# Editing a minibinder against an Apea-like HEPN domain

A protein surface that mixes oily side chains with charged and polar ones poses a double problem: a binder must cover the hydrocarbon without leaving polar groups cut off from water and unpaired. The target here, an Apea-like HEPN domain-containing protein from Pseudomonadota, presented such a site, with methionines and leucines among lysines, asparagines and glutamines.

Target sequence: MDVKQERYTEAYSRIESSINTKHYFEAITIEESIISDRLASFLGATQTLAQDQIHRQSFANLIMLWKMATKNQGAIWENCDELVLKVDAWRKQRNKYVHGLVKFPYQKANIPNTIEFIKGAEKTAIDGKELANLVSVWRKRQAQVKRKYNKVQDQKTERDC

Starting minibinder, 89 residues: SKMTKDELFQEFFETMAEIFDISDDYGVPFSGKLAKKLLTMAVSMIDGASLEDHEEYLAIARKTRALYRAKAKEAAANGVTPRRARRRR

Predicted starting complex, target first:
Amino acid sequence: MDVKQERYTEAYSRIESSINTKHYFEAITIEESIISDRLASFLGATQTLAQDQIHRQSFANLIMLWKMATKNQGAIWENCDELVLKVDAWRKQRNKYVHGLVKFPYQKANIPNTIEFIKGAEKTAIDGKELANLVSVWRKRQAQVKRKYNKVQDQKTERDC
Amino acid sequence: SKMTKDELFQEFFETMAEIFDISDDYGVPFSGKLAKKLLTMAVSMIDGASLEDHEEYLAIARKTRALYRAKAKEAAANGVTPRRARRRR
């Protein structure tokens, strides 16, 4: 188990703790960080972006690059079209609640909708936990498939020598 | 009025997002060759391509969007309901 796997285990524990204590925005932030890191890892491993450029990309840009890169790959990777759609929809929903919180003036907030806002934030946090897991599983499987593909190509090259 | 590289990249991104929305909504195929071309342009812009290249890439993206809009219009004329319109709020 490397340091990166330990970091992810701790991050998921903090997501769970944050949801249980109703700190939904903290959970959402950690979930986005996990998804962004998985997408960045994929884009770096497939040589789509240099490492120094990856950290500069917005979450929206990482998702777009992910979508383009996976459609480019043909049948090598596990199909993720539905997962990409879900993650992008989640990003848009997250923006609604995160931007709404920041943009609401303290004294001008429409208090009657606070319960709906908090319920929406809760749902977003729970959905994001599942999506962070699904993206992580996809990335791990994609890495396994790539290693198997590279091993087969290397064996063919050695025999052709 | 002259757009900056950042503004051109933002317009390119928004254009690409619309192309994908159309593809998803109407089931219009998105080839791996087209995906590679658009990805290469996006990466080039991120890696500091010239202003002229940014303008060229945006123009290509807009032509691609026009093609997808035409396919969506054809699909709508044949009774296809966009995926987003079939969902309630």

All structures and binding effects described here were computed, and none was measured. Each design was made from, and compared with, the best one so far, called the reference.

## Design 1: K36L and A42K

In the binder's second helix, Lys36 rested on target Asn72, while Ala42 grazed target Leu65 and Met68. The paired edits were predicted to be affinity-reducing. No reliable bound structure emerged. A lysine beside hydrophobic residues may have been costly, but its effect was not isolated.

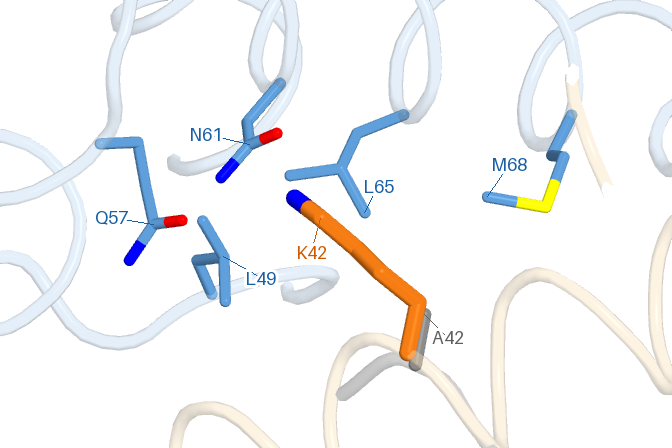
A42K overlaid on the earlier pose near target Leu65 and Met68, with the old side chain gray, the new one orange and target residues blue. Each close-up shows one of several predicted models, with close polar atoms joined by dashes; the text goes by what most predictions agree on, which may be fewer bonds.

## Design 2: G32H and K36Y

Binder Gly32 lay at the edge of target Lys71 and Asn72, and binder Lys36 touched that asparagine. When modelled, the two edits hurt binding. The binder's placement was uncertain, so crowding of the target loop by the new rings remained a conjecture.

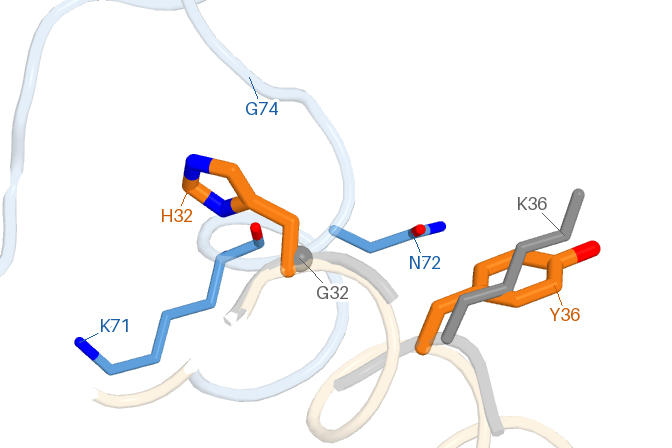
K36Y and G32H overlaid on the earlier pose near target Lys71, Asn72 and Gly74.

## Design 3: V43I

Val43, in the binder's second helix, sat against target loop residues Thr48 and Leu49. V43I greatly improved predicted binding, and this design became the reference. Ile43 kept Leu49 and reached target Gln47, while both it and binder Leu39 lost Thr48. The extra carbon may have fitted the loop better, although this small exchange of contacts hardly explained so large a gain.

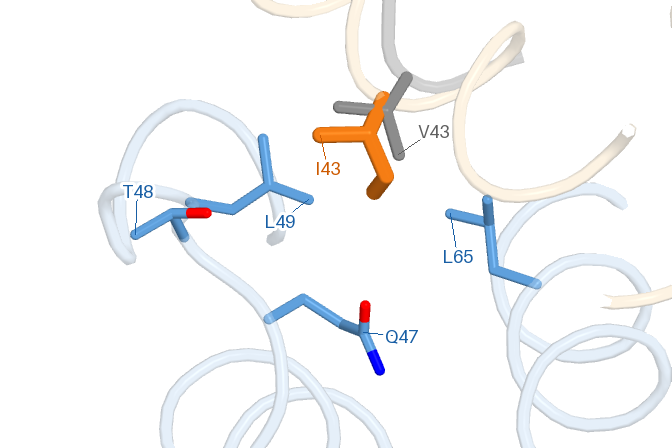
V43I beside target Gln47, Thr48, Leu49 and Leu65.

## Design 4: A35M and K36I

In the reference's second helix, Ala35 nestled against target Met68 and Lys71, and Lys36 had no lasting partner. Against the target, the edited form was predicted to perform far worse than the reference. It found no dependable pose. Methionine perhaps needed more room than alanine had, though either edit could have been responsible.

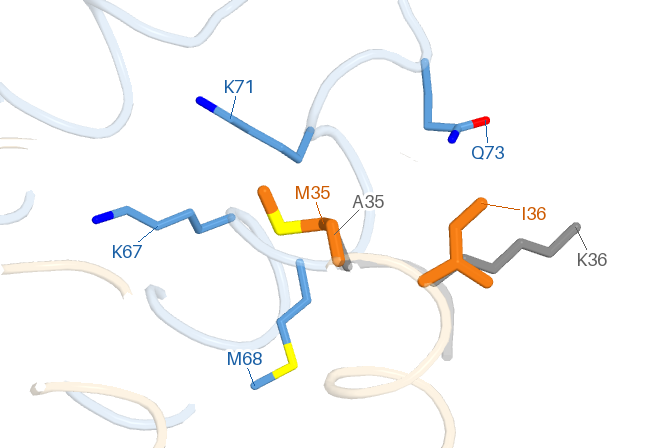
A35M and K36I overlaid on the earlier pose near target Lys67, Met68, Lys71 and Gln73.

## Design 5: L38V and L39A

Midway along the same helix, Leu38 brushed target Met68, and Leu39 covered target Met68 and Ala69. Shortening both sharply weakened predicted affinity. The complex could not be modelled with confidence, but lost hydrophobic cover over Met68 was a plausible cause.

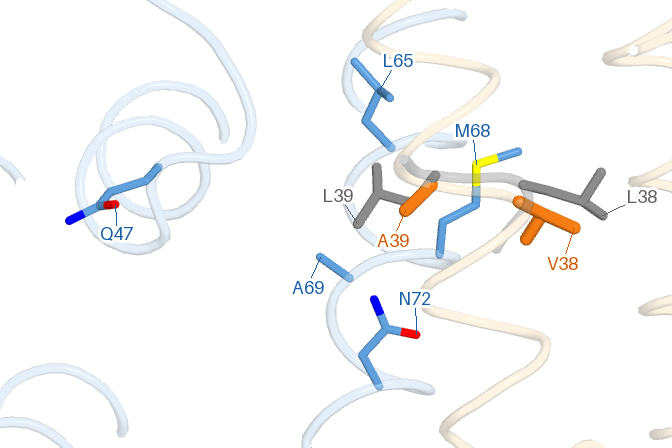
L39A and L38V near target Leu65, Met68 and Ala69.

## Design 6: F30W and L39V

Phe30, in a binder loop, leaned on target Lys71 and made a backbone hydrogen bond to target Asn72. Binder Leu39 touched target Met68 and Ala69. The combination was computed to be strongly affinity-reducing. Both new side chains kept their packing partners, but the hydrogen bond disappeared and binder Ala35 lost Lys71. A shifted loop, looser packing by valine, or both could have contributed.

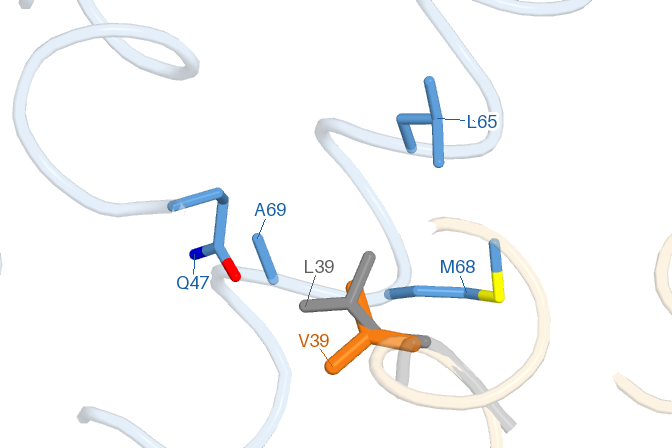
L39V beside target Gln47, Leu65, Met68 and Ala69.

## Design 7: F30I and D47R

Binder Phe30 engaged target Lys71 and Asn72, whereas Asp47, in the second helix, scarcely reached target Leu49 and Gln53. In the prediction these edits helped binding, and both joined V43I in the new reference. Ile30 preserved the packing and the backbone hydrogen bond, and Arg47 added a hydrogen bond to the backbone of target Thr48. Arginine's reach and donor groups probably suited that loop, but neither edit could be credited alone.

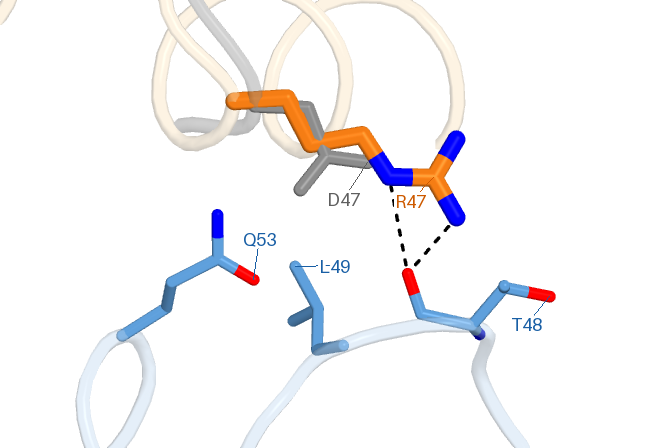
D47R beside target Thr48, Leu49 and Gln53.

## Design 8: I43W and R83N

Binder Ile43 contacted target Gln47 and Leu49, while Arg83, in the fourth helix, had no persistent contact. The edits greatly weakened modelled binding. Trp43 kept both partners, added target Leu43 and Leu65, and hydrogen-bonded to Gln47, yet binder Ile30 lost target Lys71. The bulky ring may have gained local contacts at the expense of fit elsewhere.

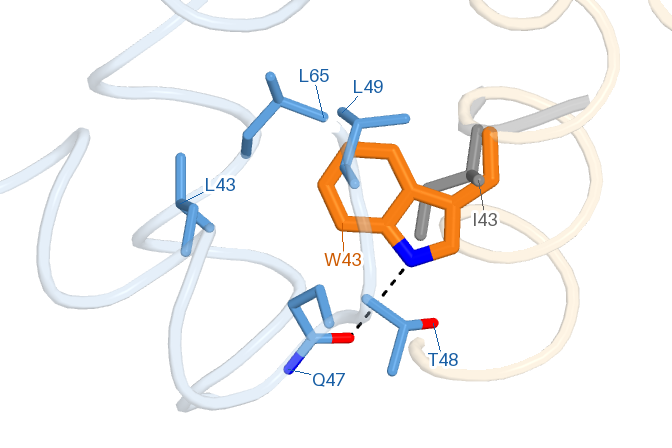
I43W among target Leu43, Gln47, Leu49 and Leu65.

## Design 9: K63E and T64I

Lys63 and Thr64, in the binder's third helix, made no stable contact with the target. The edited form was predicted to perform on a par with the reference, which was retained. The new residues also lacked partners, which probably explained why even a charge reversal mattered little.

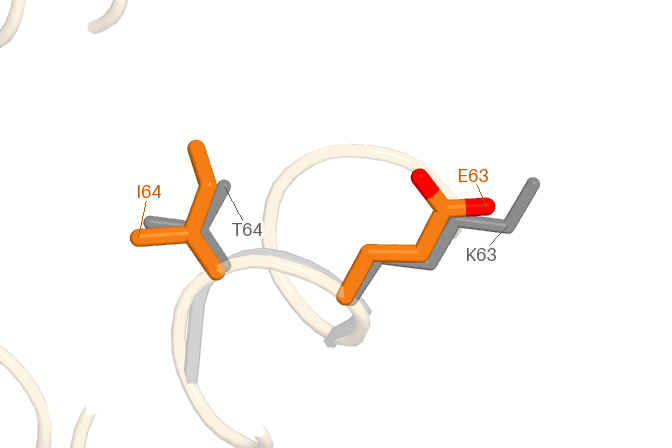
K63E and T64I, with no target residue near enough to draw.

## Design 10: I30W

Binder Ile30 lay against target Lys71, its backbone bonded to target Asn72. I30W lowered predicted affinity. Trp30 still touched Lys71 but lacked the hydrogen bond, as in design 6, suggesting that the large indole displaced the loop backbone.

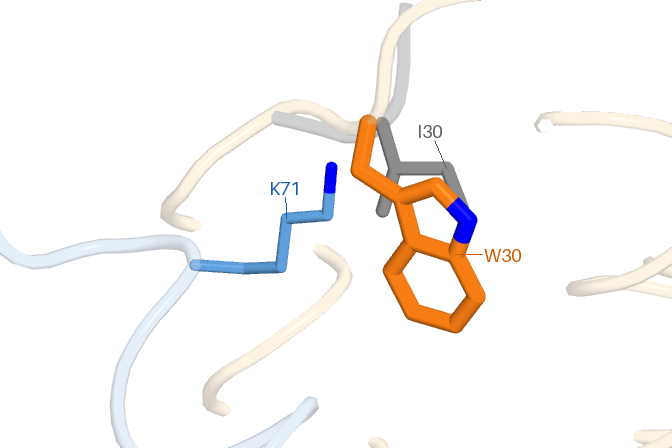
I30W beside target Lys71.

## Design 11: F13M

Phe13, in the binder's first helix, spanned target Asn61, Met64, Leu65 and Met68. F13M was computed to be roughly affinity-neutral and was not kept. Met13 reached the same residues, so hydrophobic reach seemed more important than aromaticity.

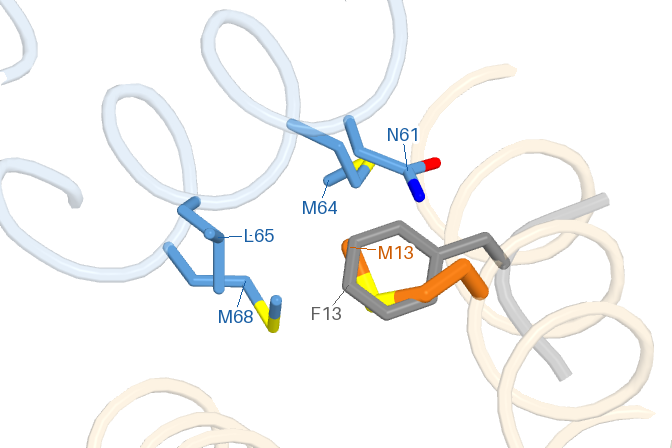
F13M against target Asn61, Met64, Leu65 and Met68.

## Design 12: A66E

Ala66, in the binder's third helix, had no regular target partner. When modelled, A66E neither helped nor hurt binding appreciably, and the reference stood. Glu66 gained no contact and presumably kept its charge in water.

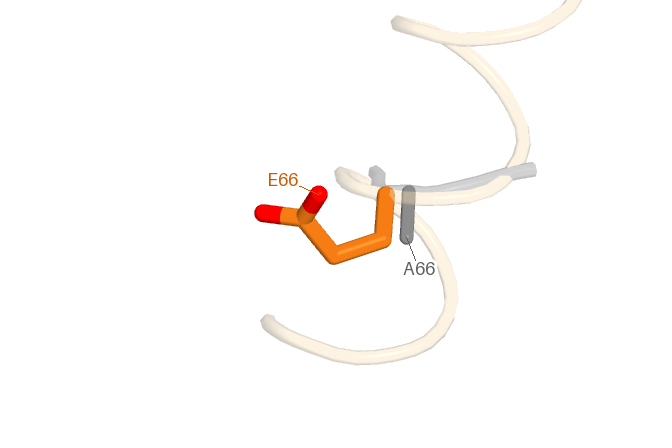
A66E, with no target residue within drawing range.

## Design 13: A42L

Binder Ala42 only skimmed target Leu65 and Met68. A42L severely weakened predicted binding. No trustworthy pose was obtained. Together with the lysine variant in design 1, this suggested a space too tight for a large side chain, even a hydrophobic one.

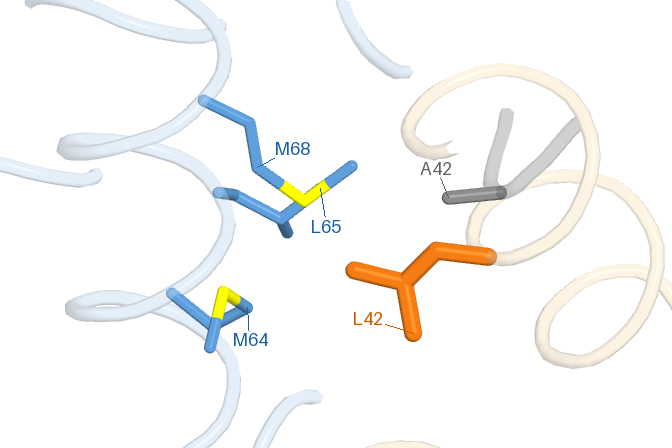
A42L near target Met64, Leu65 and Met68.

## Design 14: I46K

Ile46, in the binder's second helix, fitted against target Leu49, Gln57 and Leu65. The I46K form was predicted to bind far worse than the reference. Its contacts could not be assigned, but placing a charge between two leucines probably sacrificed both packing and hydration.

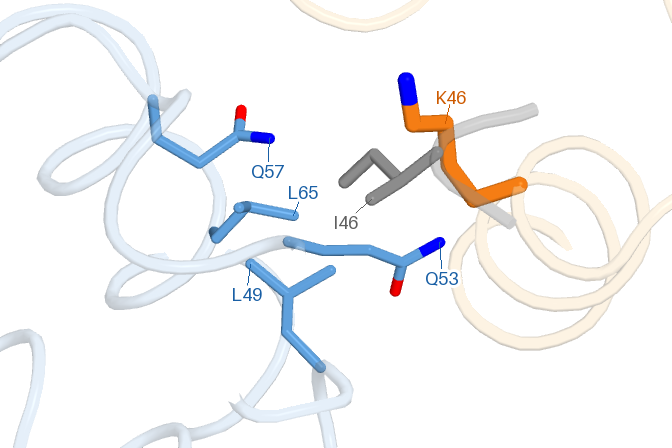
I46K near target Leu49, Gln53, Gln57 and Leu65.

## Design 15: L39W and I46S

Binder Leu39 covered target Met68 and Ala69, and binder Ile46 met target Leu49, Gln57 and Leu65. Computed affinity fell steeply with these edits. No convincing complex resulted. Tryptophan may have overfilled one space while serine left the other underfilled.

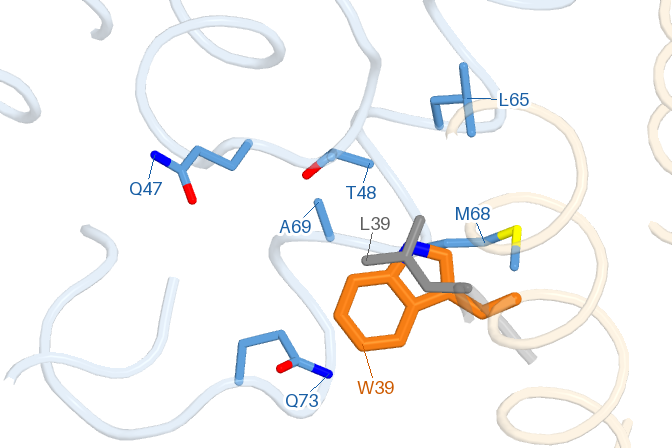
L39W near target Gln47, Leu65, Met68 and Ala69.

## Design 16: I43V and R87E

Binder Ile43 touched target Gln47 and Leu49, and Arg87, in the fourth helix, just reached target Leu85. The pair was predicted to be about affinity-neutral and was not adopted. Val43 kept only Leu49, Glu87 had no lasting contact, and binder Leu39 picked up Gln47. That compensation, R87E or the edits from design 7 may have softened the return to valine, so isoleucine's advantage in design 3 appeared to depend on context.

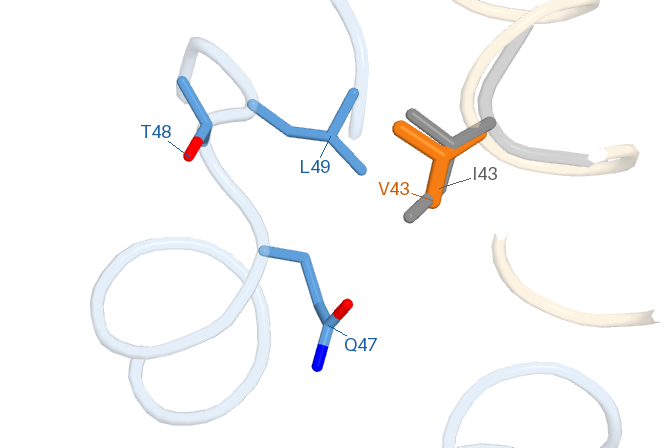
I43V beside target Gln47, Thr48 and Leu49.

## Design 17: F13V and I43M

Binder Phe13 lay across target Asn61, Met64, Leu65 and Met68, and binder Ile43 adjoined target Gln47 and Leu49. In the calculation, the edits hurt binding. Val13 lost Leu65 and Met68, although Met43 added Leu65 and binder Gln10 hydrogen-bonded to Asn61. Valine was probably too short, but a cost from methionine could not be excluded.

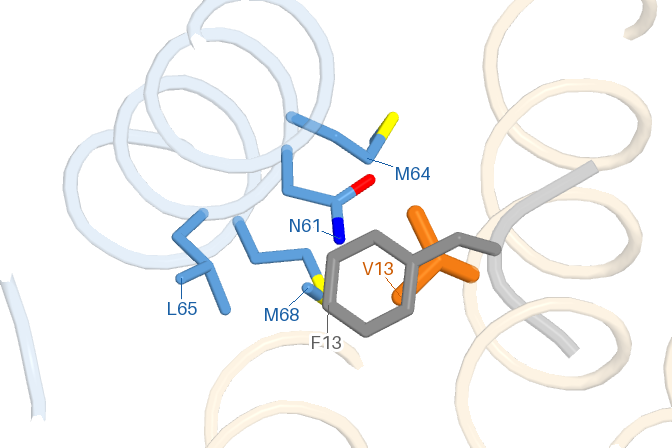
F13V near target Asn61, Met64, Leu65 and Met68.

## Design 18: F13L and I30G

Binder Phe13 covered the target helix from Asn61 to Met68, while binder Ile30 held target Lys71 and Asn72. The edits weakened predicted binding. Leu13 retained only Asn61, Gly30 had no stable contact, and binder Met16 lost target Met64. A new salt bridge from binder Asp24 to Lys71 and a hydrogen bond from binder Ser31 to Asn72 apparently did not repay the lost packing.

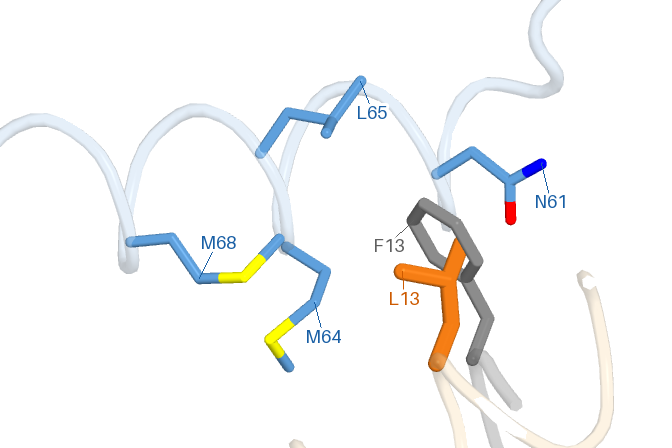
F13L near target Asn61, Met64, Leu65 and Met68.

## The final design: F30I, V43I and D47R

Design 7 was the best overall. It was predicted to bind far better than the start, and its interface was modelled with confidence.

Final sequence: SKMTKDELFQEFFETMAEIFDISDDYGVPISGKLAKKLLTMAISMIRGASLEDHEEYLAIARKTRALYRAKAKEAAANGVTPRRARRRR

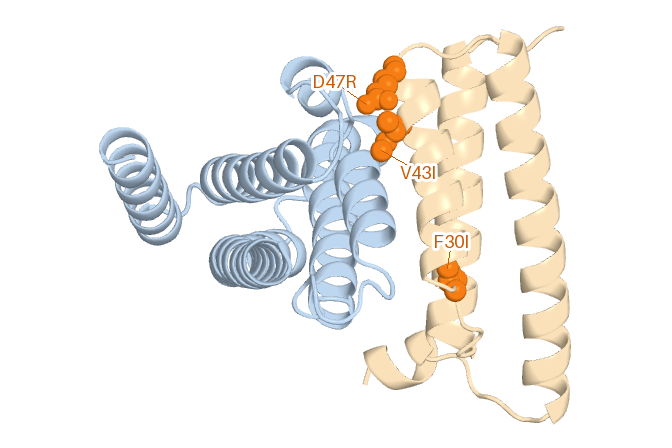
The final complex, with the target pale blue, the binder pale orange, and the side chains changed by F30I, V43I and D47R as orange spheres.

## What this target wants from a binder

The predictions favored closely fitted hydrophobic cover over target Leu49, Met64, Leu65 and Met68. On the binder, that meant phenylalanine or methionine at 13, leucine at 39, and isoleucine at 46 and 43, although valine sufficed at 43 in one setting. Binder Met16 and Phe20, never edited, extended this surface.

At the polar rim, the favored pairing was binder Ile30, against target Lys71 and backbone-bonded to Asn72, with binder Arg47 bonded to the backbone of target Thr48. Binder Asp24, also unedited, formed a salt bridge with target Lys67. The third-helix edits made little difference.

The predictions argued against enlarging binder Ala42, putting lysine at 46 or putting tryptophan at 30. Less certainly, because the edits came in pairs, they disfavored tryptophan at 43, methionine at 35, valine or leucine at 13, glycine at 30, serine at 46, and replacing Lys36 or Leu39.